User: The target is the ubiquitin-like protein YukD from Bacillales: MYIEVTVDLSHYDAEEFDLRLSDFHSIKKMIDIAWQARSISERQREGHWVRVVNKQTAFPGYLTLAECGITTGDRLEIL

The starting antibody Fv, numbered sequentially along each chain, is: VH: QVQLLESGAVLARPGTSVKISCKASGFSIYNNITHWVKQRPGQGLEWIGGNLPIRRLQMYDPKFQGRVTITADTSTSTVFMELSSLRSEDTAVYYCAREVLEHLAYWGQGTLVTVSS VL: DIQMTQSPSSLSASVGDRVTITCKASQDIDGVLSWYQQKPEKAPKSLIYYASRLEDGVPSRFSGSGSGTDYTLTISSLQPEDFATYYCLQMDSRPPTFGGGTKVEIK

A model of the two together, with the target as the first chain:
């Protein structure tokens, strides 16, 4: 299923943006897309963690967006 | 203190099922991933599956898909692994483990399951 | 599935020796690699996570390094209590997979 999320890149001093993608992707894959979209040169931090800000939960990079219950309208802080 | 206490050793016949338990203390199984790991006598470690109750998520290695069921009872802080259609190669020690920061930081003492005719 | 090739499968060493154990992943695992020690009849014990971070209570003679596909566990000066089997684990992608193990024996 395609979803649309806000990707918060403030820990990497990059502008946030809205991203539309399949929820079959892993969190790690979503972070890779964000790195490419913002041309971030800083290394991703270990484990590729995301905090779902509006739900106050955090998940590691090997889980899929669907498995974490991430859906349209969620705000994802890349840790 | 974090502890994982597994149920006692089991002797089972081929074709039957076994359900082993892993009682957790010192942390919540609800928002933590509990894994199960197999070790045959004299052999290495093999991942079976994992469970994250808050997401109602069960993960299984395809090699065990259809024969393994991992469940949790958060009211008793206990995770279960049920293995059905037992075979001789299922004779092994079965460990539960708690994931922290993408590694298995805490382990149960192991449950020996012996499958014999 | 990511295959973890651990080498050597066994080694003999003396107290005080420097011991190096390697794990090679079949694809980049981005540093999501952990090391475990297992003694006979005992559960594994976590030593190292995220390739190089030392678990609480683990002696500083243990260290881990590596990136991409190649990772090492080093014991700088082997002690009598370090004779055990060592395993790596990748948790970068599913399924999590262990290396085949390295048995460290007294010479």
């Amino acid at each position: 299923m395609y979803i649309e999320v806000t990707v918060d890149l403030s820990h990497y001093d990059a502008e946030e943006f809205d991203l539309r993608l399949s929820d079959f992707h892993s969190i790690k894959k979503m972070i890779d897309i964000a790195w490419q979209a913002r041309s971030i040169s800083e290394r991703q931090r270990e484990g590729h963690w995301v905090r779902v800000v509006n739900k106050q939960t955090a998940f590691p990079g090997y889980l899929t967006l669907a498995e974490c219950g991430i859906t349209t309208g969620d705000r994802l802080e890349i840790l | 203190q974090v502890q994982l206490l597994e149920s006692g050793a089991v002797l089972a016949r081929p074709g039957t099922s076994v359900k082993i338990s892993c009682k957790a203390s010192g942390f919540s199984i609800y928002n933590n991933i509990t894994h199960w790991v197999k070790q045959r006598p004299g052999q290495g470690l093999e991942w079976i599956g994992g469970n994250l109750p808050i997401r109602r998520l069960q993960m299984y290695d395809p090699k065990f898909q259809g024969r393994v069921t991992i469940t949790a009872d958060t009211s008793t802080s206990t995770v279960f692994m049920e293995l059905s259609s037992l075979r001789s190669e299922d004779t092994a020690v079965y460990y539960c483990a708690r994931e922290v920061l993408e590694h298995l930081a805490y382990w149960g003492q192991g449950t020996l399951v012996t499958v014999s005719s | 599935d990511i295959q973890m090739t651990q080498s050597p499968s066994s080694l003999s060493a003396s107290v005080g020796d420097r011991v190096t154990i390697t794990c090679k992943a079949s694809q980049d695992i981005d540093g999501v690699l952990s090391w475990y020690q297992q003694k006979p009849e005992k559960a594994p014990k976590s030593l190292i996570y995220y390739a190089s971070r030392l678990e609480d209570g683990v002696p500083s003679r243990f260290s881990g390094s590596g990136s991409g596909t190649d990772y090492t566990l080093t014991i700088s000066s082997l002690q009598p209590e370090d004779f055990a089997t060592y395993y790596c684990l990748q948790m970068d992608s599913r399924p999590p997979t262990f290396g085949g193990g390295t048995k460290v024996e007294i010479k």

Advisor: All structures and binding changes here are a model's predictions, not experimental observations.

User: In the first trial, is the variant with VL Asp92→Asn and VL Arg94→Ile predicted to be a poorer binder than the starting design?

Advisor: Yes, far poorer. In CDR-L3, Asp92 forms a salt bridge with target Lys28, while Arg94 pairs with target Glu67 and rests against Tyr62. Both charges disappear and the model finds no reliable pose, but neither substitution can be blamed alone.

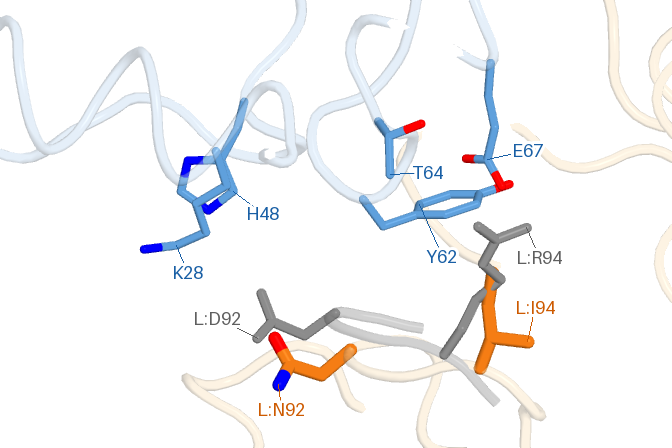
VL Asp92→Asn and Arg94→Ile near target Lys28, Tyr62 and Glu67, with old side chains gray, new ones orange and target residues blue. In every panel, a dashed line is a polar contact in that particular model; a bond that most other predictions lack is treated as absent in the text.

User: Is predicted binding preserved with VL Asp30→Pro?

Advisor: No, it falls sharply. This CDR-L1 aspartate pairs with target Lys28 and hydrogen-bonds to His48. Proline offers no charge or polar side chain and constrains the backbone, any of which could matter.

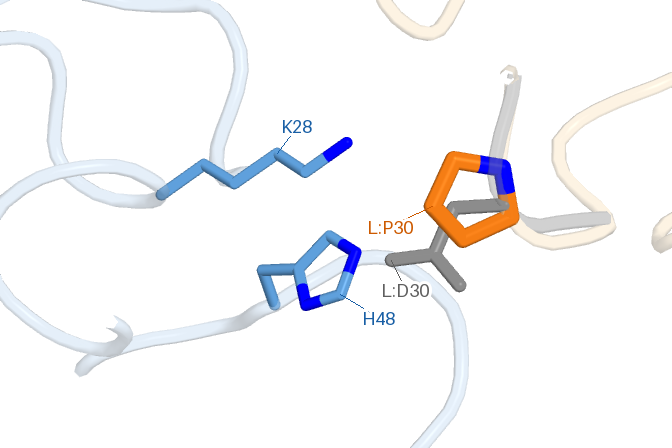
VL Asp30→Pro, overlaid on the earlier pose, near target Lys28 and His48.

User: Does VL Arg53→Thr sacrifice predicted binding strength?

Advisor: Yes, a great deal. From CDR-L2, the arginine forms a salt bridge with Glu46 in a target loop. Short, neutral threonine cannot replace it, which suggests this charge pair matters.

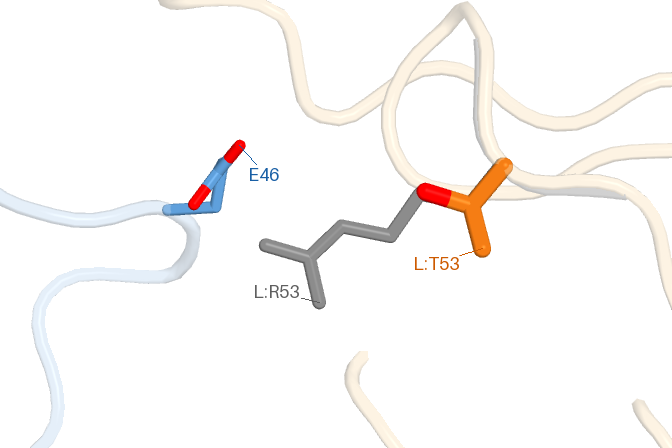
VL Arg53→Thr, overlaid on the earlier pose, near target Glu46.

User: Could VH Leu52→Ile with VH Leu57→Tyr cost the binder some of its modelled grip?

Advisor: Yes, the predicted grip loosens greatly. These CDR-H2 leucines lie against target Phe59 and Glu67, respectively. Altered branching or a bulky ring might spoil the fit, but the variant has no dependable pose to show which.

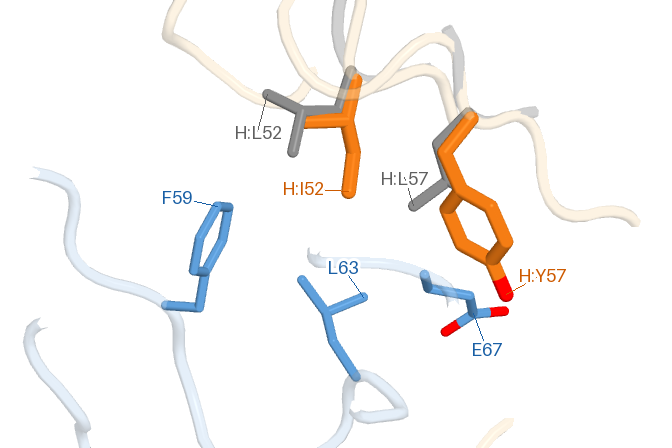
VH Leu52→Ile and Leu57→Tyr, overlaid on the earlier pose, near target Phe59, Leu63 and Glu67.

User: Is the variant with VH Arg55→Ala and VL Tyr50→Met a poorer binder in the model?

Advisor: Yes, much poorer. VH Arg55 touches target Phe59 and Cys68 and hydrogen-bonds to the backbone of Glu67 and Cys68. VL Tyr50 covers target Glu46 and Gly47 and hydrogen-bonds to Trp49. Neither replacement suits those bonds, and their effects cannot be separated.

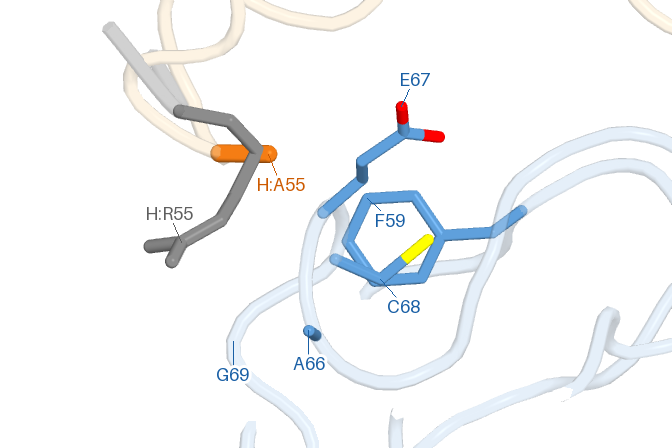
VH Arg55→Ala near target Phe59, Glu67 and Cys68.

User: Is predicted binding preserved with VL Met91→Val and VL Arg94→Tyr?

Advisor: No, it is greatly reduced. Both original residues contact target Tyr62. Valine has less reach than methionine, and tyrosine cannot form the salt bridge to target Glu67. Either could contribute.

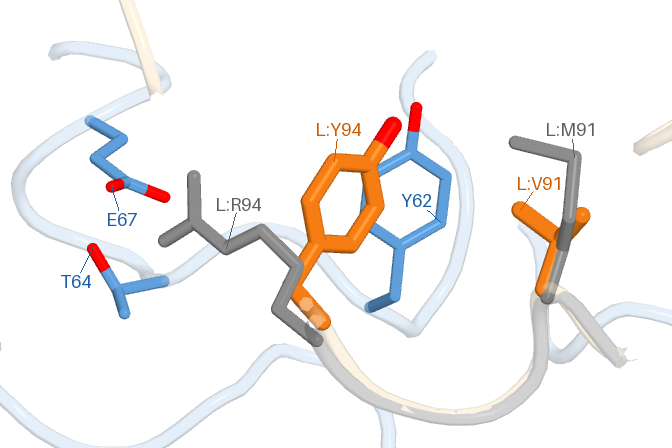
VL Met91→Val and Arg94→Tyr, overlaid on the earlier pose, near target Tyr62 and Glu67.

User: Does VL Arg94→Ser alone sacrifice predicted strength?

Advisor: Yes, heavily, and no convincing pose emerges. Serine lacks both the length to lie along target Tyr62 and the charge to pair with Glu67. Losing this arginine could therefore be enough to explain the earlier paired trials that replace it.

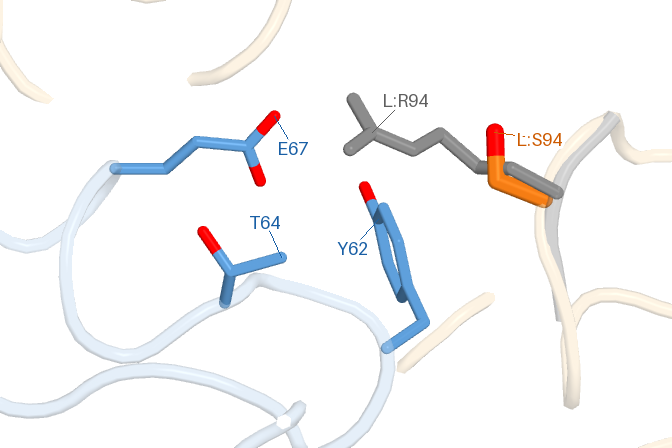
VL Arg94→Ser, overlaid on the earlier pose, near target Tyr62 and Glu67.

User: Could VH Ile54→Leu cost some modelled grip?

Advisor: No, the predicted grip tightens, making this the running best. Isoleucine at this CDR-H2 position has no consistent target contact, and leucine only grazes Thr57 on a target strand. VH Leu101 also loses contact with target Trp49, so the contacts do not explain the gain.

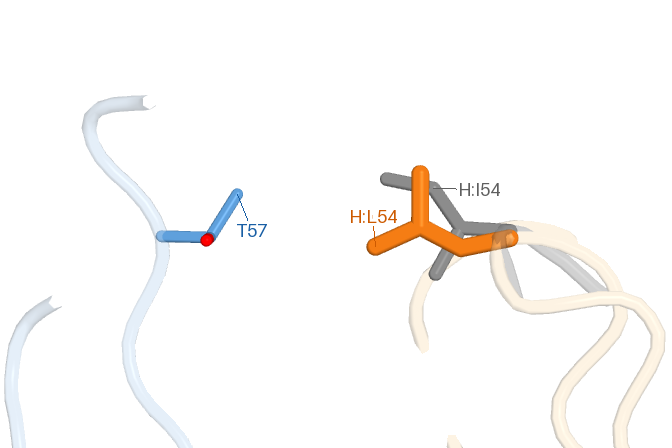
VH Ile54→Leu near target Thr57.

User: Is the VH Arg55→Ser variant predicted to be a poorer binder than the running best?

Advisor: Yes, far poorer. Arginine reaches target Phe59 and bonds to the backbone at the helical Glu67 and Cys68. In this background, the much shorter serine apparently cannot make up for it.

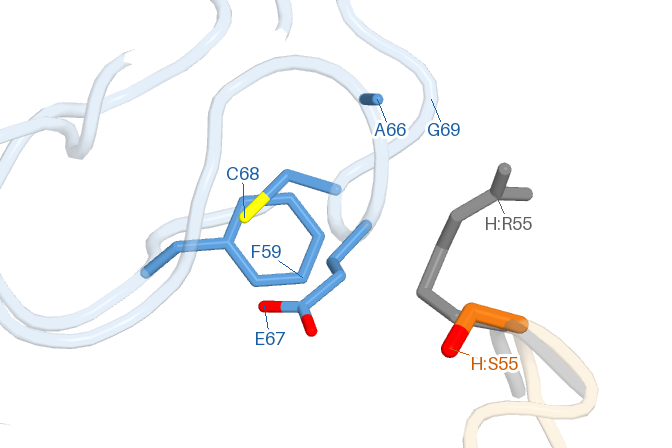
VH Arg55→Ser, overlaid on the earlier pose, near target Phe59, Glu67 and Cys68.

User: Is predicted binding preserved with VL Asp30→Gly and VL Ser93→Thr?

Advisor: No, it drops steeply. Glycine removes the side chain that engages target Lys28 and His48, whereas VL Ser93 only brushes target Tyr62. Given the proline result, the aspartate is the likelier cause, though this trial does not isolate it.

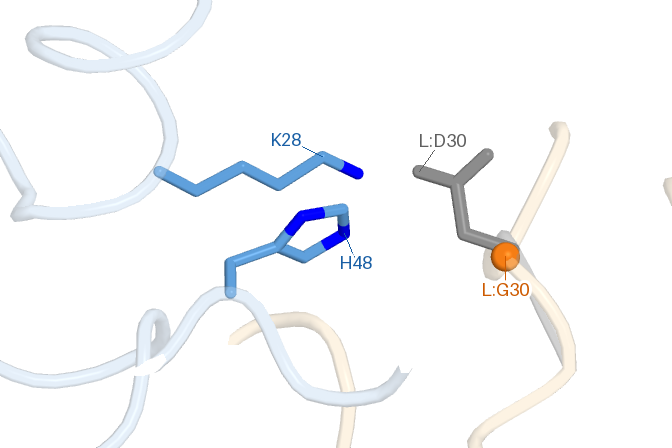
VL Asp30→Gly, overlaid on the earlier pose, near target Lys28 and His48.

User: Does VH Glu99→Val sacrifice predicted strength?

Advisor: Yes, severely. This CDR-H3 glutamate both touches target Tyr62 and hydrogen-bonds to it. Valine is shorter and nonpolar, so it probably leaves the tyrosine without an important partner.

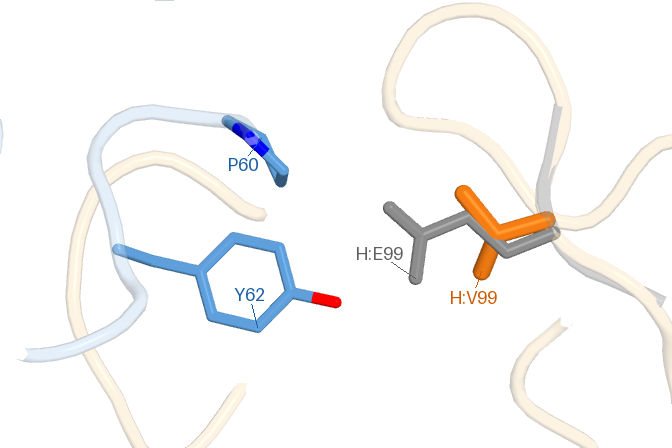
VH Glu99→Val, overlaid on the earlier pose, near target Pro60 and Tyr62.

User: Could VL Pro96→His cost some modelled grip?

Advisor: No, the predicted grip tightens, and this becomes the running best. Proline makes no lasting target contact, but the histidine ring settles against target Tyr62. VH Ile33, Leu54 and Leu57 gain contacts with target Pro60, Phe59 and Leu63, respectively, while VH Glu102 loses those with target Gly47, Trp49 and Tyr62. The benefit may come from both ring packing and this wider adjustment.

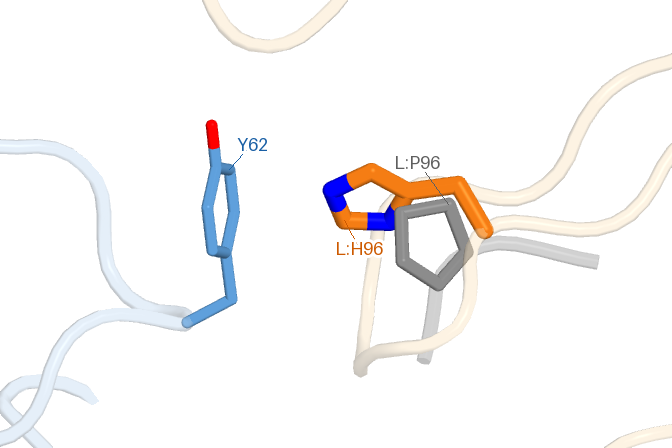
VL Pro96→His near target Tyr62.

User: Is the VL Asp92→Ser variant a poorer binder in the model?

Advisor: No, it is about equivalent, and the running best stands. Serine gives up the salt bridge to target Lys28 and just skims Tyr62, while VL Asp30 loses a hydrogen bond to target His48. The bridge seems dispensable here, although the contacts do not show why.

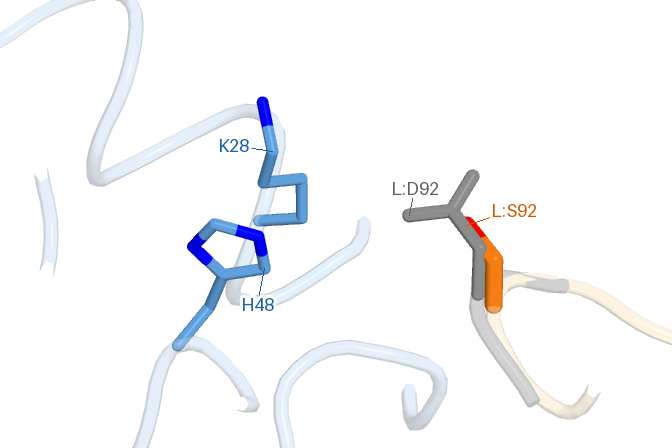
VL Asp92→Ser near target Lys28 and His48.

User: Is predicted binding preserved with VL Arg94→Thr?

Advisor: No, it is reduced. Threonine still touches target Tyr62 but loses the hydrogen bond to its backbone and the salt bridge to Glu67. Packing alone appears insufficient, consistent with every other replacement of this arginine.

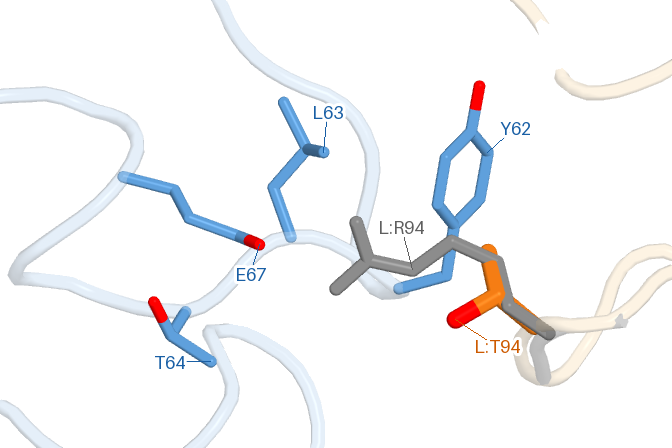
VL Arg94→Thr near target Tyr62 and Glu67.

User: Does VH Arg55→Ser with VH Leu101→Pro sacrifice predicted strength?

Advisor: No, predicted strength improves, giving a new running best. Serine loses target Phe59 but still touches Cys68 and bonds to the Glu67 backbone. In CDR-H3, proline meets target Trp49, Ala58 and Pro60, where leucine meets only Trp49. VH Asn31 gains contacts with target Gln56 and Thr57, and VH His35 hydrogen-bonds to target Tyr62, though VH Leu54 and VL Asp92 lose some packing.

The same serine fares badly earlier, so its effect probably depends on context. Both VH Pro101 and VL His96 are new since then, so no single substitution gets the credit.

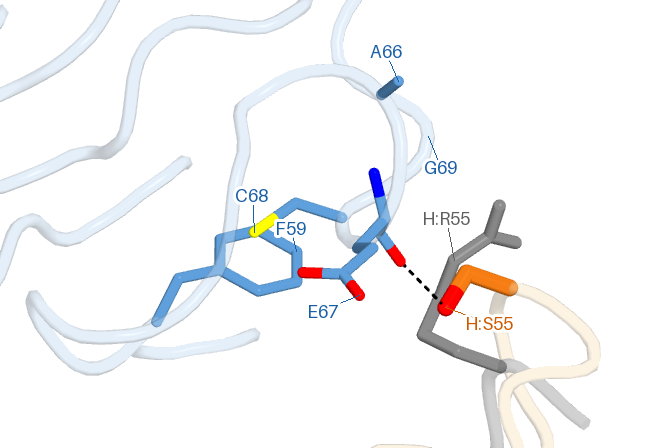
VH Arg55→Ser near target Phe59, Glu67 and Cys68.

User: Could VL Asp92→Trp cost some modelled grip?

Advisor: No, the predicted grip stays about the same, and the substitution is not kept. Tryptophan lies against target Lys28 and His48, and its backbone hydrogen-bonds to Lys28. VH Pro101 gains a backbone bond to target Trp49, but both VL Asp92 and VL Asp30 lose their salt bridges to target Lys28. The gains and losses may cancel.

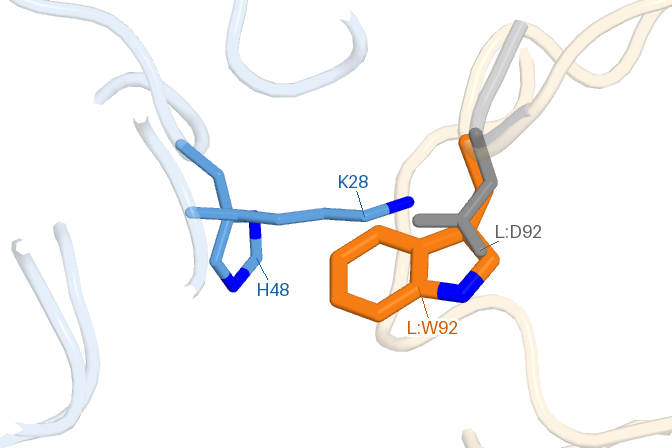
VL Asp92→Trp near target Lys28 and His48.

User: Is the variant with VH Ser55→Arg and VH Pro101→Val predicted to be a poorer binder?

Advisor: Yes, a poorer one. Arginine recovers target Phe59 and the Cys68 backbone bond, and VH Leu54 regains target Phe59, but valine touches only Trp49. The VH Asn31 and His35 contacts also vanish. This suggests that serine and proline together seat the binder better, without separating their roles.

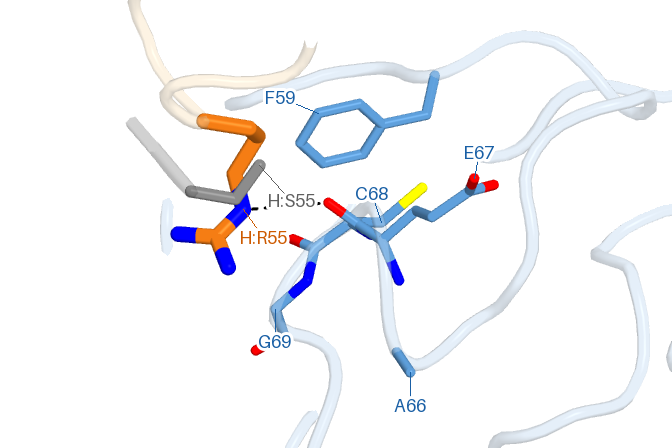
VH Ser55→Arg near target Phe59, Glu67 and Cys68.

User: Is predicted binding preserved with VL Ser93→Ala?

Advisor: Yes, essentially, and the running best is unchanged. Serine makes only glancing contact with target Tyr62 and alanine makes no steady contact, so the hydroxyl seems to contribute little.

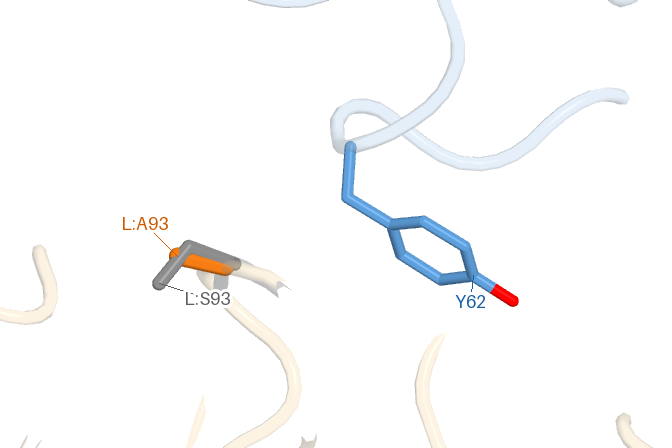
VL Ser93→Ala near target Tyr62.

User: Which design is best overall?

Advisor: The one carrying VH Ile54→Leu, Arg55→Ser and Leu101→Pro with VL Pro96→His. It is predicted to bind far better than the start, with a confidently modelled interface: VH: QVQLLESGAVLARPGTSVKISCKASGFSIYNNITHWVKQRPGQGLEWIGGNLPLSRLQMYDPKFQGRVTITADTSTSTVFMELSSLRSEDTAVYYCAREVPEHLAYWGQGTLVTVSS VL: DIQMTQSPSSLSASVGDRVTITCKASQDIDGVLSWYQQKPEKAPKSLIYYASRLEDGVPSRFSGSGSGTDYTLTISSLQPEDFATYYCLQMDSRPHTFGGGTKVEIK

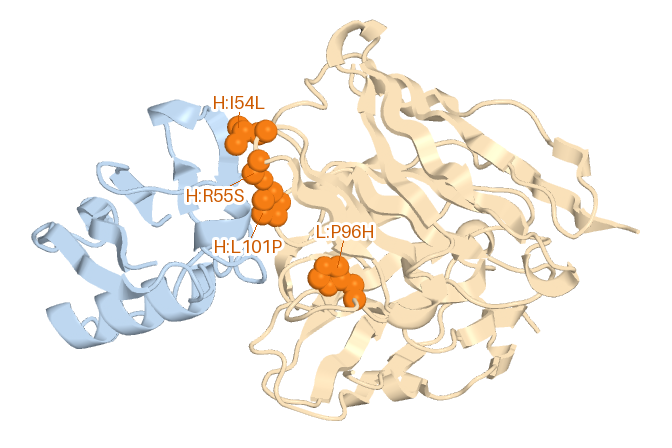
The whole final complex, with the target pale blue, the binder pale orange and side chains that differ from the start as orange spheres.

User: What does this target want from a binder?

Advisor: The predictions favor surrounding target Tyr62 with hydrogen-bond partners, VH Glu99 and His35, and packing partners, including VL Met91 and His96. Around it they favor complementary charges: VL Arg94 for target Glu67, VL Arg53 for target Glu46, and VL Asp30 for target Lys28 and His48.

They also favor compact VH Pro101 against target Trp49, Ala58 and Pro60, together with small, polar VH Ser55, and leucine at VH 54. VH Leu52, VH Leu57 and VL Tyr50 supply further packing, though they are tested only in pairs. VL 92 tolerates serine or tryptophan, and VL 93 tolerates alanine.

The predictions argue against neutral replacements at VL 30, 53 and 94 or VH 99, and against shortening VH Arg55 without the accompanying substitutions.